Engineer: The target is a DUF1579 domain-containing protein from Xanthomonadales. Its sequence: MRSFSRLAPVALCAFALFVGHATAGPRQAAANGLDAAAKAKLVGRHRLTLQWIGWSDLSAAGALTVEDRGGELRVSGEQIGRGDSEGDFVRVSGKIVSAANDGFVFEGKIVTRVSHIAGGAECERDGRFTFKTKGGRKYWRLQEMDNPCDSATDYVDIYFRGI

The starting binder is a nanobody: EVQLVESGGGLVQAGESLRLSCAASGSIFSSDFVGWYRQPPGKQREGVAAIFSRGYIKYAESVKGRFAISKANAKNTVYLQMNSLRPEDTAVYYCKVGLSKTEYWGQGTQVTVSS

Backbone model:
Amino acid sequence: MRSFSRLAPVALCAFALFVGHATAGPRQAAANGLDAAAKAKLVGRHRLTLQWIGWSDLSAAGALTVEDRGGELRVSGEQIGRGDSEGDFVRVSGKIVSAANDGFVFEGKIVTRVSHIAGGAECERDGRFTFKTKGGRKYWRLQEMDNPCDSATDYVDIYFRGI
Amino acid sequence: EVQLVESGGGLVQAGESLRLSCAASGSIFSSDFVGWYRQPPGKQREGVAAIFSRGYIKYAESVKGRFAISKANAKNTVYLQMNSLRPEDTAVYYCKVGLSKTEYWGQGTQVTVSS
Repeated sequence: MRSFSRLAPVALCAFALFVGHATAGPRQAAANGLDAAAKAKLVGRHRLTLQWIGWSDLSAAGALTVEDRGGELRVSGEQIGRGDSEGDFVRVSGKIVSAANDGFVFEGKIVTRVSHIAGGAECERDGRFTFKTKGGRKYWRLQEMDNPCDSATDYVDIYFRGI
Repeated sequence: EVQLVESGGGLVQAGESLRLSCAASGSIFSSDFVGWYRQPPGKQREGVAAIFSRGYIKYAESVKGRFAISKANAKNTVYLQMNSLRPEDTAVYYCKVGLSKTEYWGQGTQVTVSS
């Protein structure tokens, strides 16, 4: 009959070295795919664009932040138009509910306002939305692109961290 | 899928004009976006002119009043008329078309404006 192992005595392991858990990385077996690798890509600051506003280059990009609040990935971001895009915007608020290698599922609100769409009215998406990347892209793109308020196609892009 | 081929680039003197063409291998009638971008030597690619859905047009501030973008659906072609060219307009010019939620890029055409 084998006696179980015991934690090393502090005297033998009283070396300034921690013989305990050198890392406490969470063991994620969750079906939602929000493991440490996914969180490393998602948590932090990102550039945010709606192509109607940020079509020319990233100097016009907005910002979006993903925060880990007790395991919940909270999302908040906006892009505010200037010059030819004065009064235009995209706002994103909600949470990331799942992730995969090529993207994630967002739940919350995406509000857009573009002067030549829906007569310049605000247009709200509220629900679950998929952001995906492909090829050599440096961003995830909203997959539910059809504007719900007018016959237009919205490209909403969240750039990888460091971009 | 759709292929885009730019043409009309070349070497010109400052103050002269060029017209770029971007021929698509398929229909661009339903495009969500057509645009011209340029990459100057040693710099990042930047937007020059774009036609959005419903014919809404935007230009980079540096080219307003000198450049004009147009789309000829019957010819599946996007144009960029470039007038009063300046040395800072020197770049590789690329067209971009957004169609059926997919983006297509051409391979580019060189424009060089000498003083």

Where is the site?

Analyst: Largely on loops. It includes the target's W52 and W55, basic R137 and R141, and a stretch from D150 to Y155. Numbering is sequential along each chain, with no antibody scheme. Every structure and outcome here is computed, and none is measured.

Engineer: Each round edits the best design so far, the template. What comes of R to N at position 54 with E to V at position 103?

Analyst: A large predicted loss. In the template, binder R54 pairs with target D150, while binder E103 pairs with target R141 and hydrogen-bonds to target Q51 and Y139. The variant cannot be placed reliably, so blaming the missing charges is an inference.

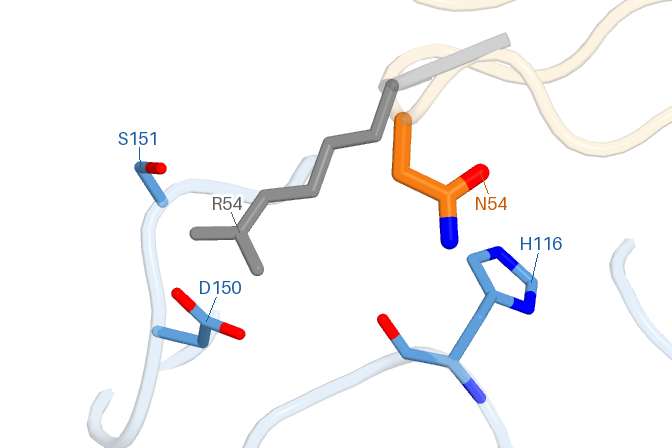
R to N at position 54, overlaid on the template's pose, with the old side chain gray, the new one orange and target H116, D150 and S151 blue. In every panel, a dashed line is a polar contact in that particular model; the text goes by what most predictions agree on, which may be fewer bonds.

Engineer: What about F to L at position 33 with E to D at position 103?

Analyst: That comes out behind in the prediction. Leucine keeps phenylalanine's contact with target Q51, but the shorter aspartate only grazes target Y139 and R141, and binder K101 loses its salt bridge to target D146. Reduced reach may matter, though neither edit is isolated.

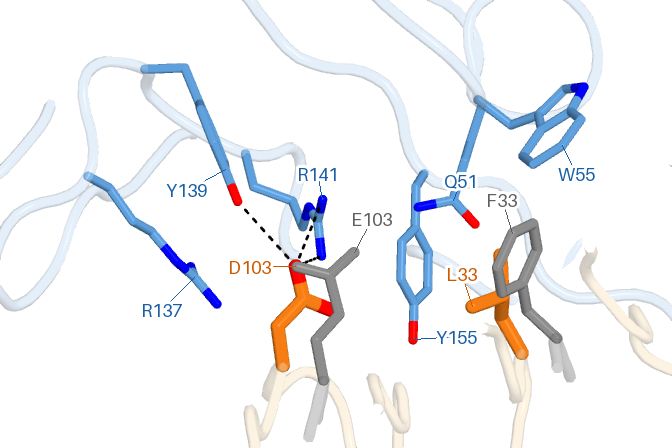
F to L at position 33 and E to D at position 103, with target Q51, Y139 and R141.

Engineer: In CDR3, G to M at position 98 and S to R at position 100?

Analyst: Predicted affinity increases, and both edits enter the template. Methionine rests against target Y155, which glycine hardly reached, while arginine only brushes it. Binder K101 gains a backbone hydrogen bond to that tyrosine but loses its bridge to target D146. Filling space beside the ring plausibly helps, but the credit belongs to the pair.

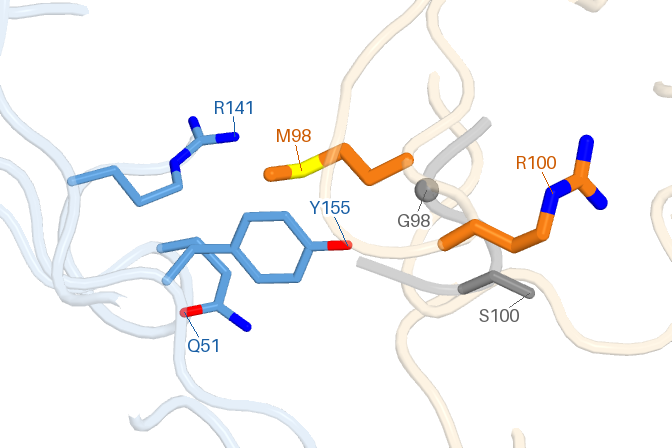
G to M at position 98 and S to R at position 100, with target Q51, R141 and Y155.

Engineer: F to Y at position 33, together with R to P at position 100?

Analyst: Strongly disfavored by the calculation. Tyrosine keeps the contact with target W55, and proline meets target M145. However, binder Y37 no longer lies against target W55 and S56, nor binder D32 against target Y155. Proline's rigid backbone may shift the fit, or the added hydroxyl may suit the site poorly.

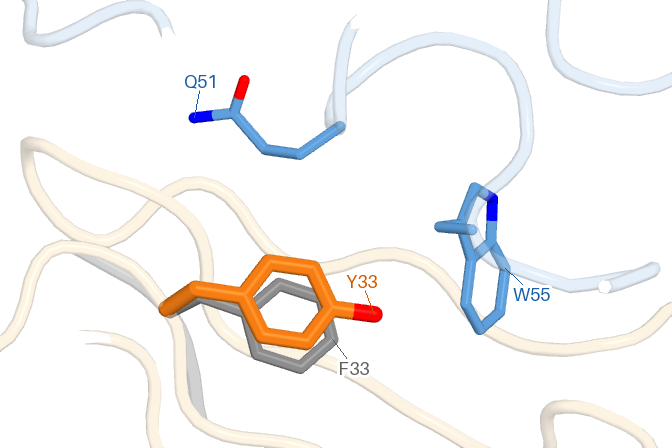
F to Y at position 33, with target Q51 and W55.

Engineer: How does D to Q at position 32, in CDR1, fare alone?

Analyst: Predicted affinity decreases. Aspartate hydrogen-bonds to target T153 and Y155, whereas glutamine reaches target A152 and the T153 backbone, leaving Y155. Binder E103 also loses its bonds to target Y139 and R141, suggesting that the longer, neutral side chain disturbs the wider interface.

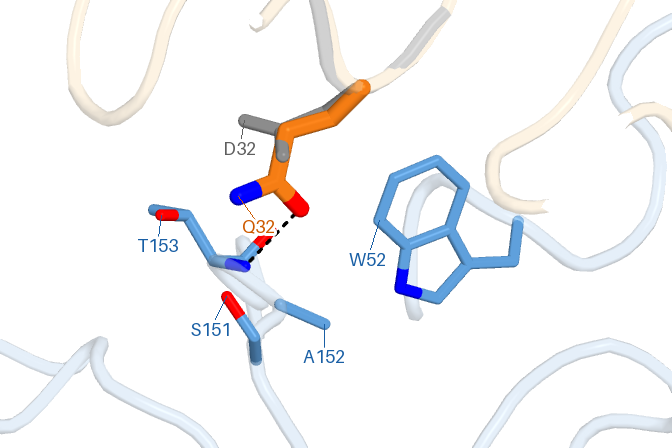
D to Q at position 32, with the old binder overlaid on the new pose beside target A152 and T153.

Engineer: And Y to I at position 59 with R to P at position 100?

Analyst: It falls far behind in the prediction. Either residue at 59 only skims target W55 and D84. Proline makes little contact, and neighboring binder K101 loses its backbone bond to target Y155. Both proline variants show large losses, which points to backbone restriction, although each carries another edit.

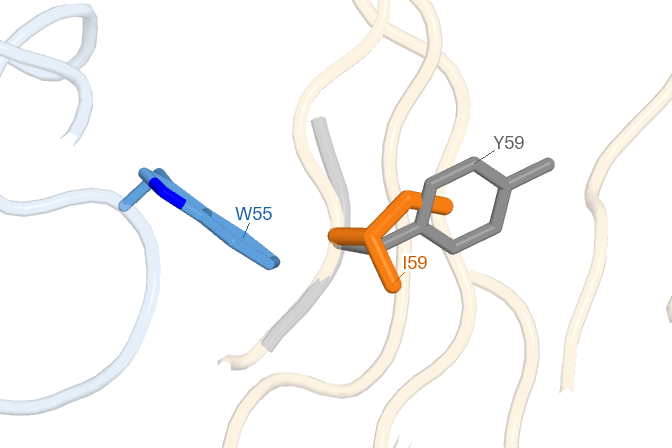
Y to I at position 59, with target W55.

Engineer: What does K to G at position 58, in CDR2, do?

Analyst: Predicted affinity drops sharply. Lysine lies along target W55 and D84 and hydrogen-bonds to target S85 and the W52 backbone. Glycine retains only a faint contact with W55. This edit stands alone, so lysine evidently matters, probably by offering both a hydrocarbon stem for the ring and a polar tip.

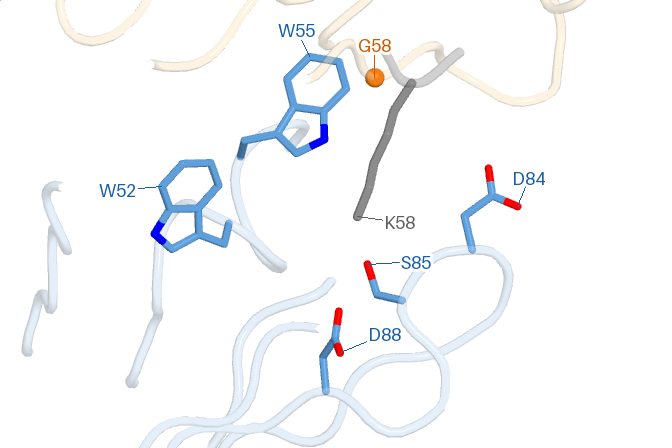
K to G at position 58, with target W52, W55, D84 and S85.

Engineer: Y to R at position 59, with E to D at position 103?

Analyst: The calculation favors this pair, and both are carried forward. Position 59 stays marginal, while aspartate keeps the salt bridge to target R141 but drops the hydrogen bond to target Y139. These contacts don't explain the gain. Aspartate was part of a losing pair earlier, so its partner edit or the template may matter.

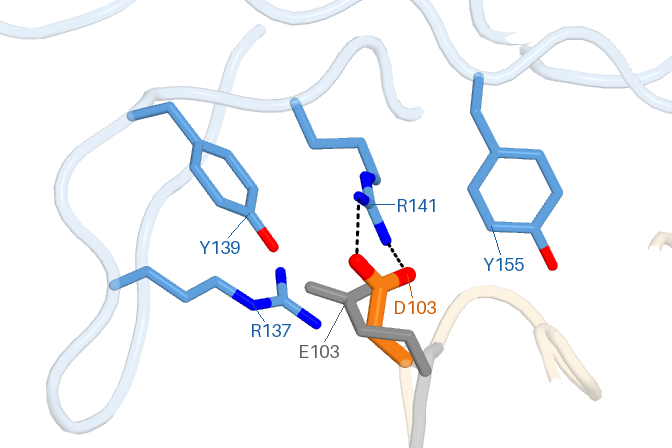
E to D at position 103, with target R137, Y139 and R141.

Engineer: S to T at position 53 and R to G at position 59?

Analyst: The prediction is essentially unchanged, so the template stays. Threonine loosens serine's contact with target W52, and glycine replaces an arginine that scarcely met the target. Position 59 seems to contribute little directly.

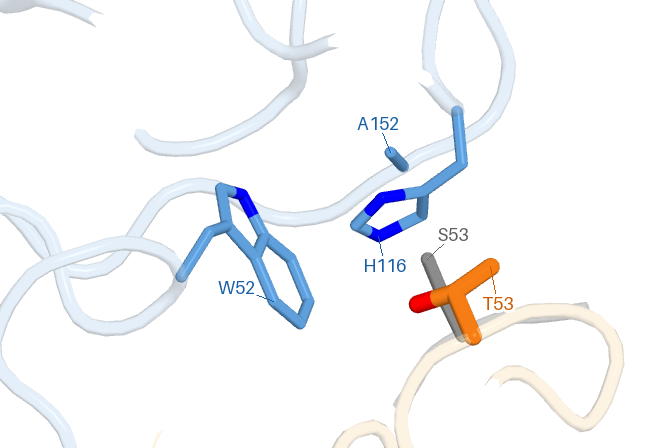
S to T at position 53, with target W52, H116 and A152.

Engineer: What about R to G at position 100 with K to Y at position 101?

Analyst: They come out about level, and neither is kept. Glycine, like arginine, only grazes target Y155. Tyrosine preserves lysine's contacts with target M145 and Y155 and adds others with target R141, D146 and T153. Extra contacts need not raise predicted affinity.

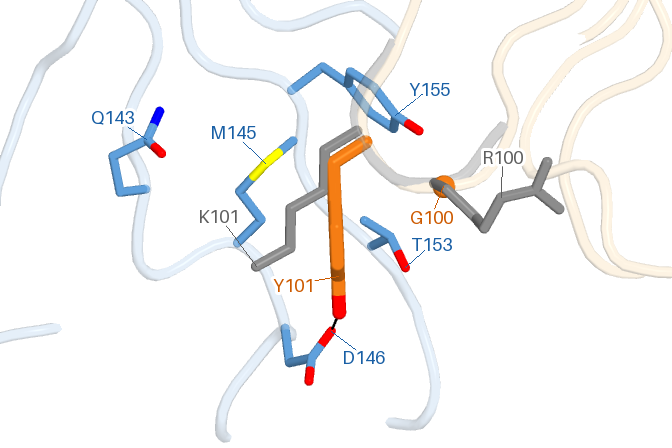
R to G at position 100 and K to Y at position 101, with target M145, D146, T153 and Y155.

Engineer: And K to D at position 101, alone?

Analyst: A predicted gain, which makes this the new template. Lysine touched target M145 and bonded through its backbone to target Y155. Aspartate keeps the M145 contact, forms salt bridges with target R137 and R141, hydrogen-bonds to target Q143 and makes backbone hydrogen bonds to target K134 and R137. A negative charge appears to suit this basic patch.

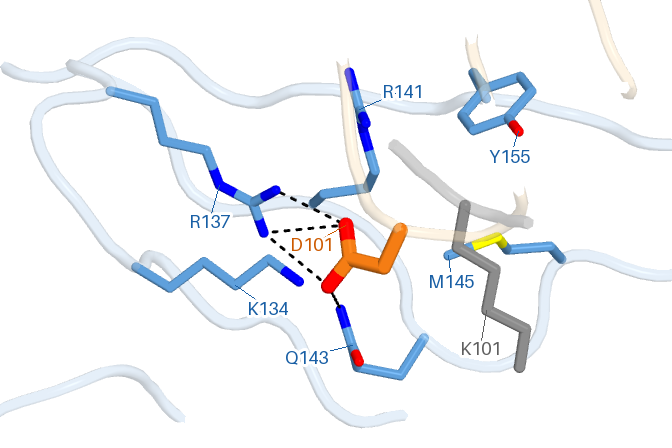
K to D at position 101, with target K134, R137, R141 and Q143.

Engineer: R to N at position 100 and D to G at position 101?

Analyst: This round is disfavored by the calculation. In the current template, binder R100 pairs with target D146 and bonds through its backbone to target Y155, and asparagine does neither. Glycine still makes backbone bonds but cannot form the salt bridges to target R137 and R141. Lost charge pairing at either position is a likely cause.

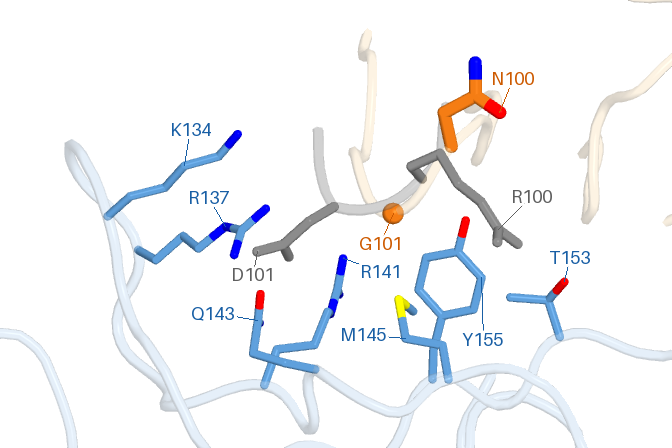
R to N at position 100 and D to G at position 101, with target R137, R141 and Y155.

Engineer: F to R at position 52 with D to R at position 103?

Analyst: Predicted affinity decreases greatly. In the template, binder F52 nestles against target Q51, W52 and W55, while binder D103 pairs with target R141 and now bonds to target Y139. The variant's placement is too uncertain to read contacts from. A charge among the tryptophans, or repulsion from R141, could be responsible.

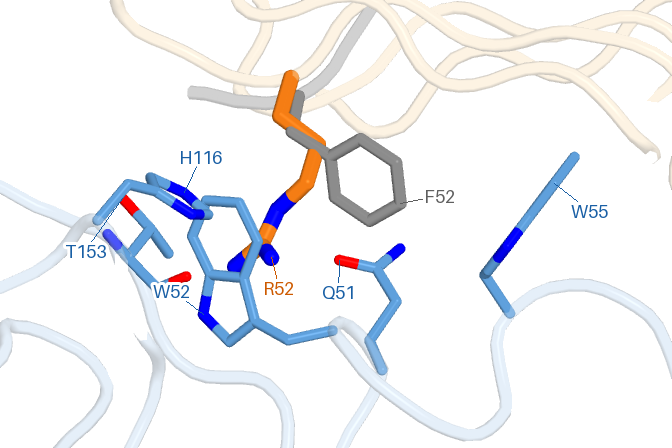
F to R at position 52, overlaid on the template's pose, with target Q51, W52 and W55.

Engineer: How about D to L at position 32 and F to V at position 33?

Analyst: The pair comes out far behind in the prediction. Leucine still touches target T153 and Y155 but lacks aspartate's hydrogen bonds to them. Valine makes no lasting contact where phenylalanine covered target Q51 and W55. Lost polarity and lost bulk may both contribute.

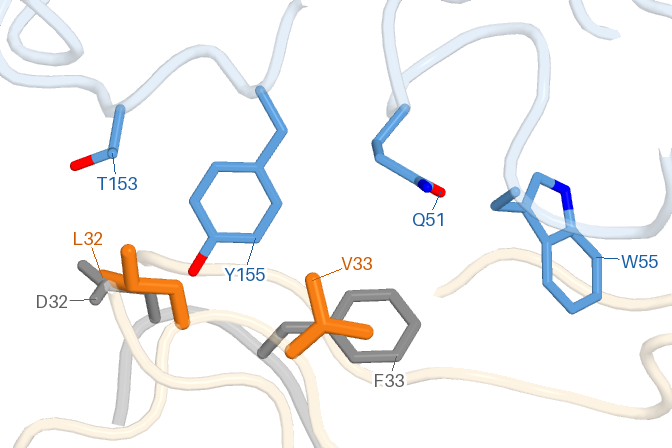
D to L at position 32 and F to V at position 33, with target Q51, W55, T153 and Y155.

Engineer: F to Y at position 33 with K to L at position 58?

Analyst: A predicted loss. Tyrosine touches target Q51 but leaves W55. Leucine stays against target W55 without lysine's hydrogen bonds to target W52 and S85, and binder Y37 no longer rests on W55. Hydrocarbon alone may be insufficient at 58, though the tyrosine could share the blame.

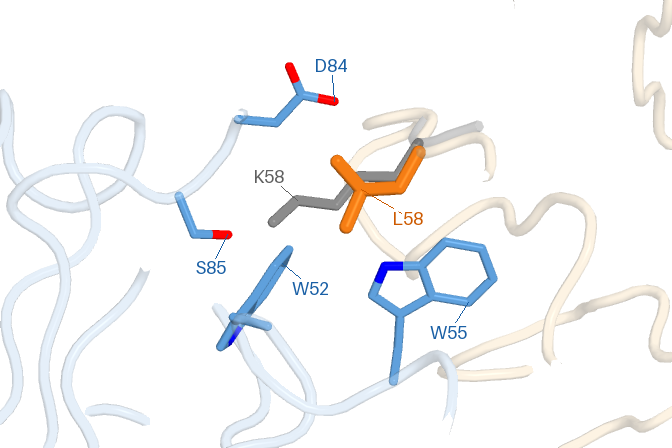
K to L at position 58, with target W52, W55 and S85.

Engineer: Y to F at position 56 and D to Q at position 101?

Analyst: The calculation disfavors them. Phenylalanine keeps contact with target H116 but loses target W52. Glutamine still bonds to target Q143 and, through its backbone, R137, but forms no salt bridges. That fits a preference for negative charge at 101, without isolating it.

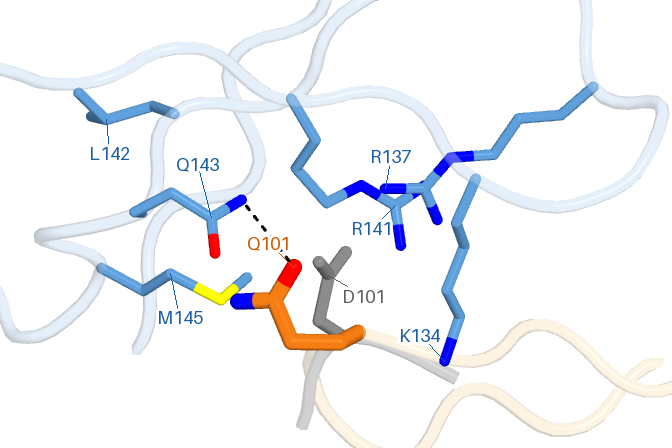
D to Q at position 101, with target R137, R141 and Q143.

Engineer: Which design is best overall?

Analyst: The one carrying G to M at position 98, S to R at position 100, Y to R at position 59, E to D at position 103 and K to D at position 101. It comes out far ahead of the start in the prediction, with a confidently modelled interface.

Its sequence: EVQLVESGGGLVQAGESLRLSCAASGSIFSSDFVGWYRQPPGKQREGVAAIFSRGYIKRAESVKGRFAISKANAKNTVYLQMNSLRPEDTAVYYCKVMLRDTDYWGQGTQVTVSS

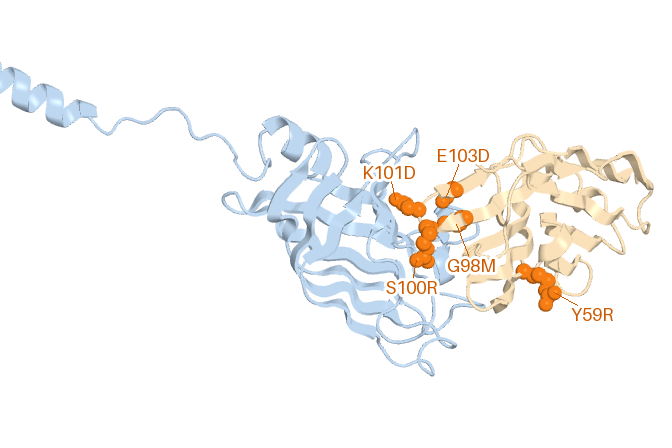
The whole final complex, with the target pale blue, the binder pale orange and side chains that differ from the start as orange spheres.

Engineer: So what does this target want from a binder?

Analyst: The predictions favor acidic residues at binder positions 101 and 103, facing the target's basic patch around R137 and R141. They favor a short hydrogen-bonding aspartate at 32 for target T153 and Y155, and lysine at 58 to lie along target W55 and bond beyond it. Single edits support 32, 58 and 101 most directly.

Paired edits suggest keeping phenylalanines at binder positions 33 and 52 against the target's Q51 and tryptophans, and methionine at 98 against target Y155. Position 59 seems tolerant, and the evidence for arginine at 100 is mixed.

The calculation disfavors designs with proline at 100, arginines at 52 and 103, smaller side chains at 33 or 58, or neutral replacements for the binder's interface acids.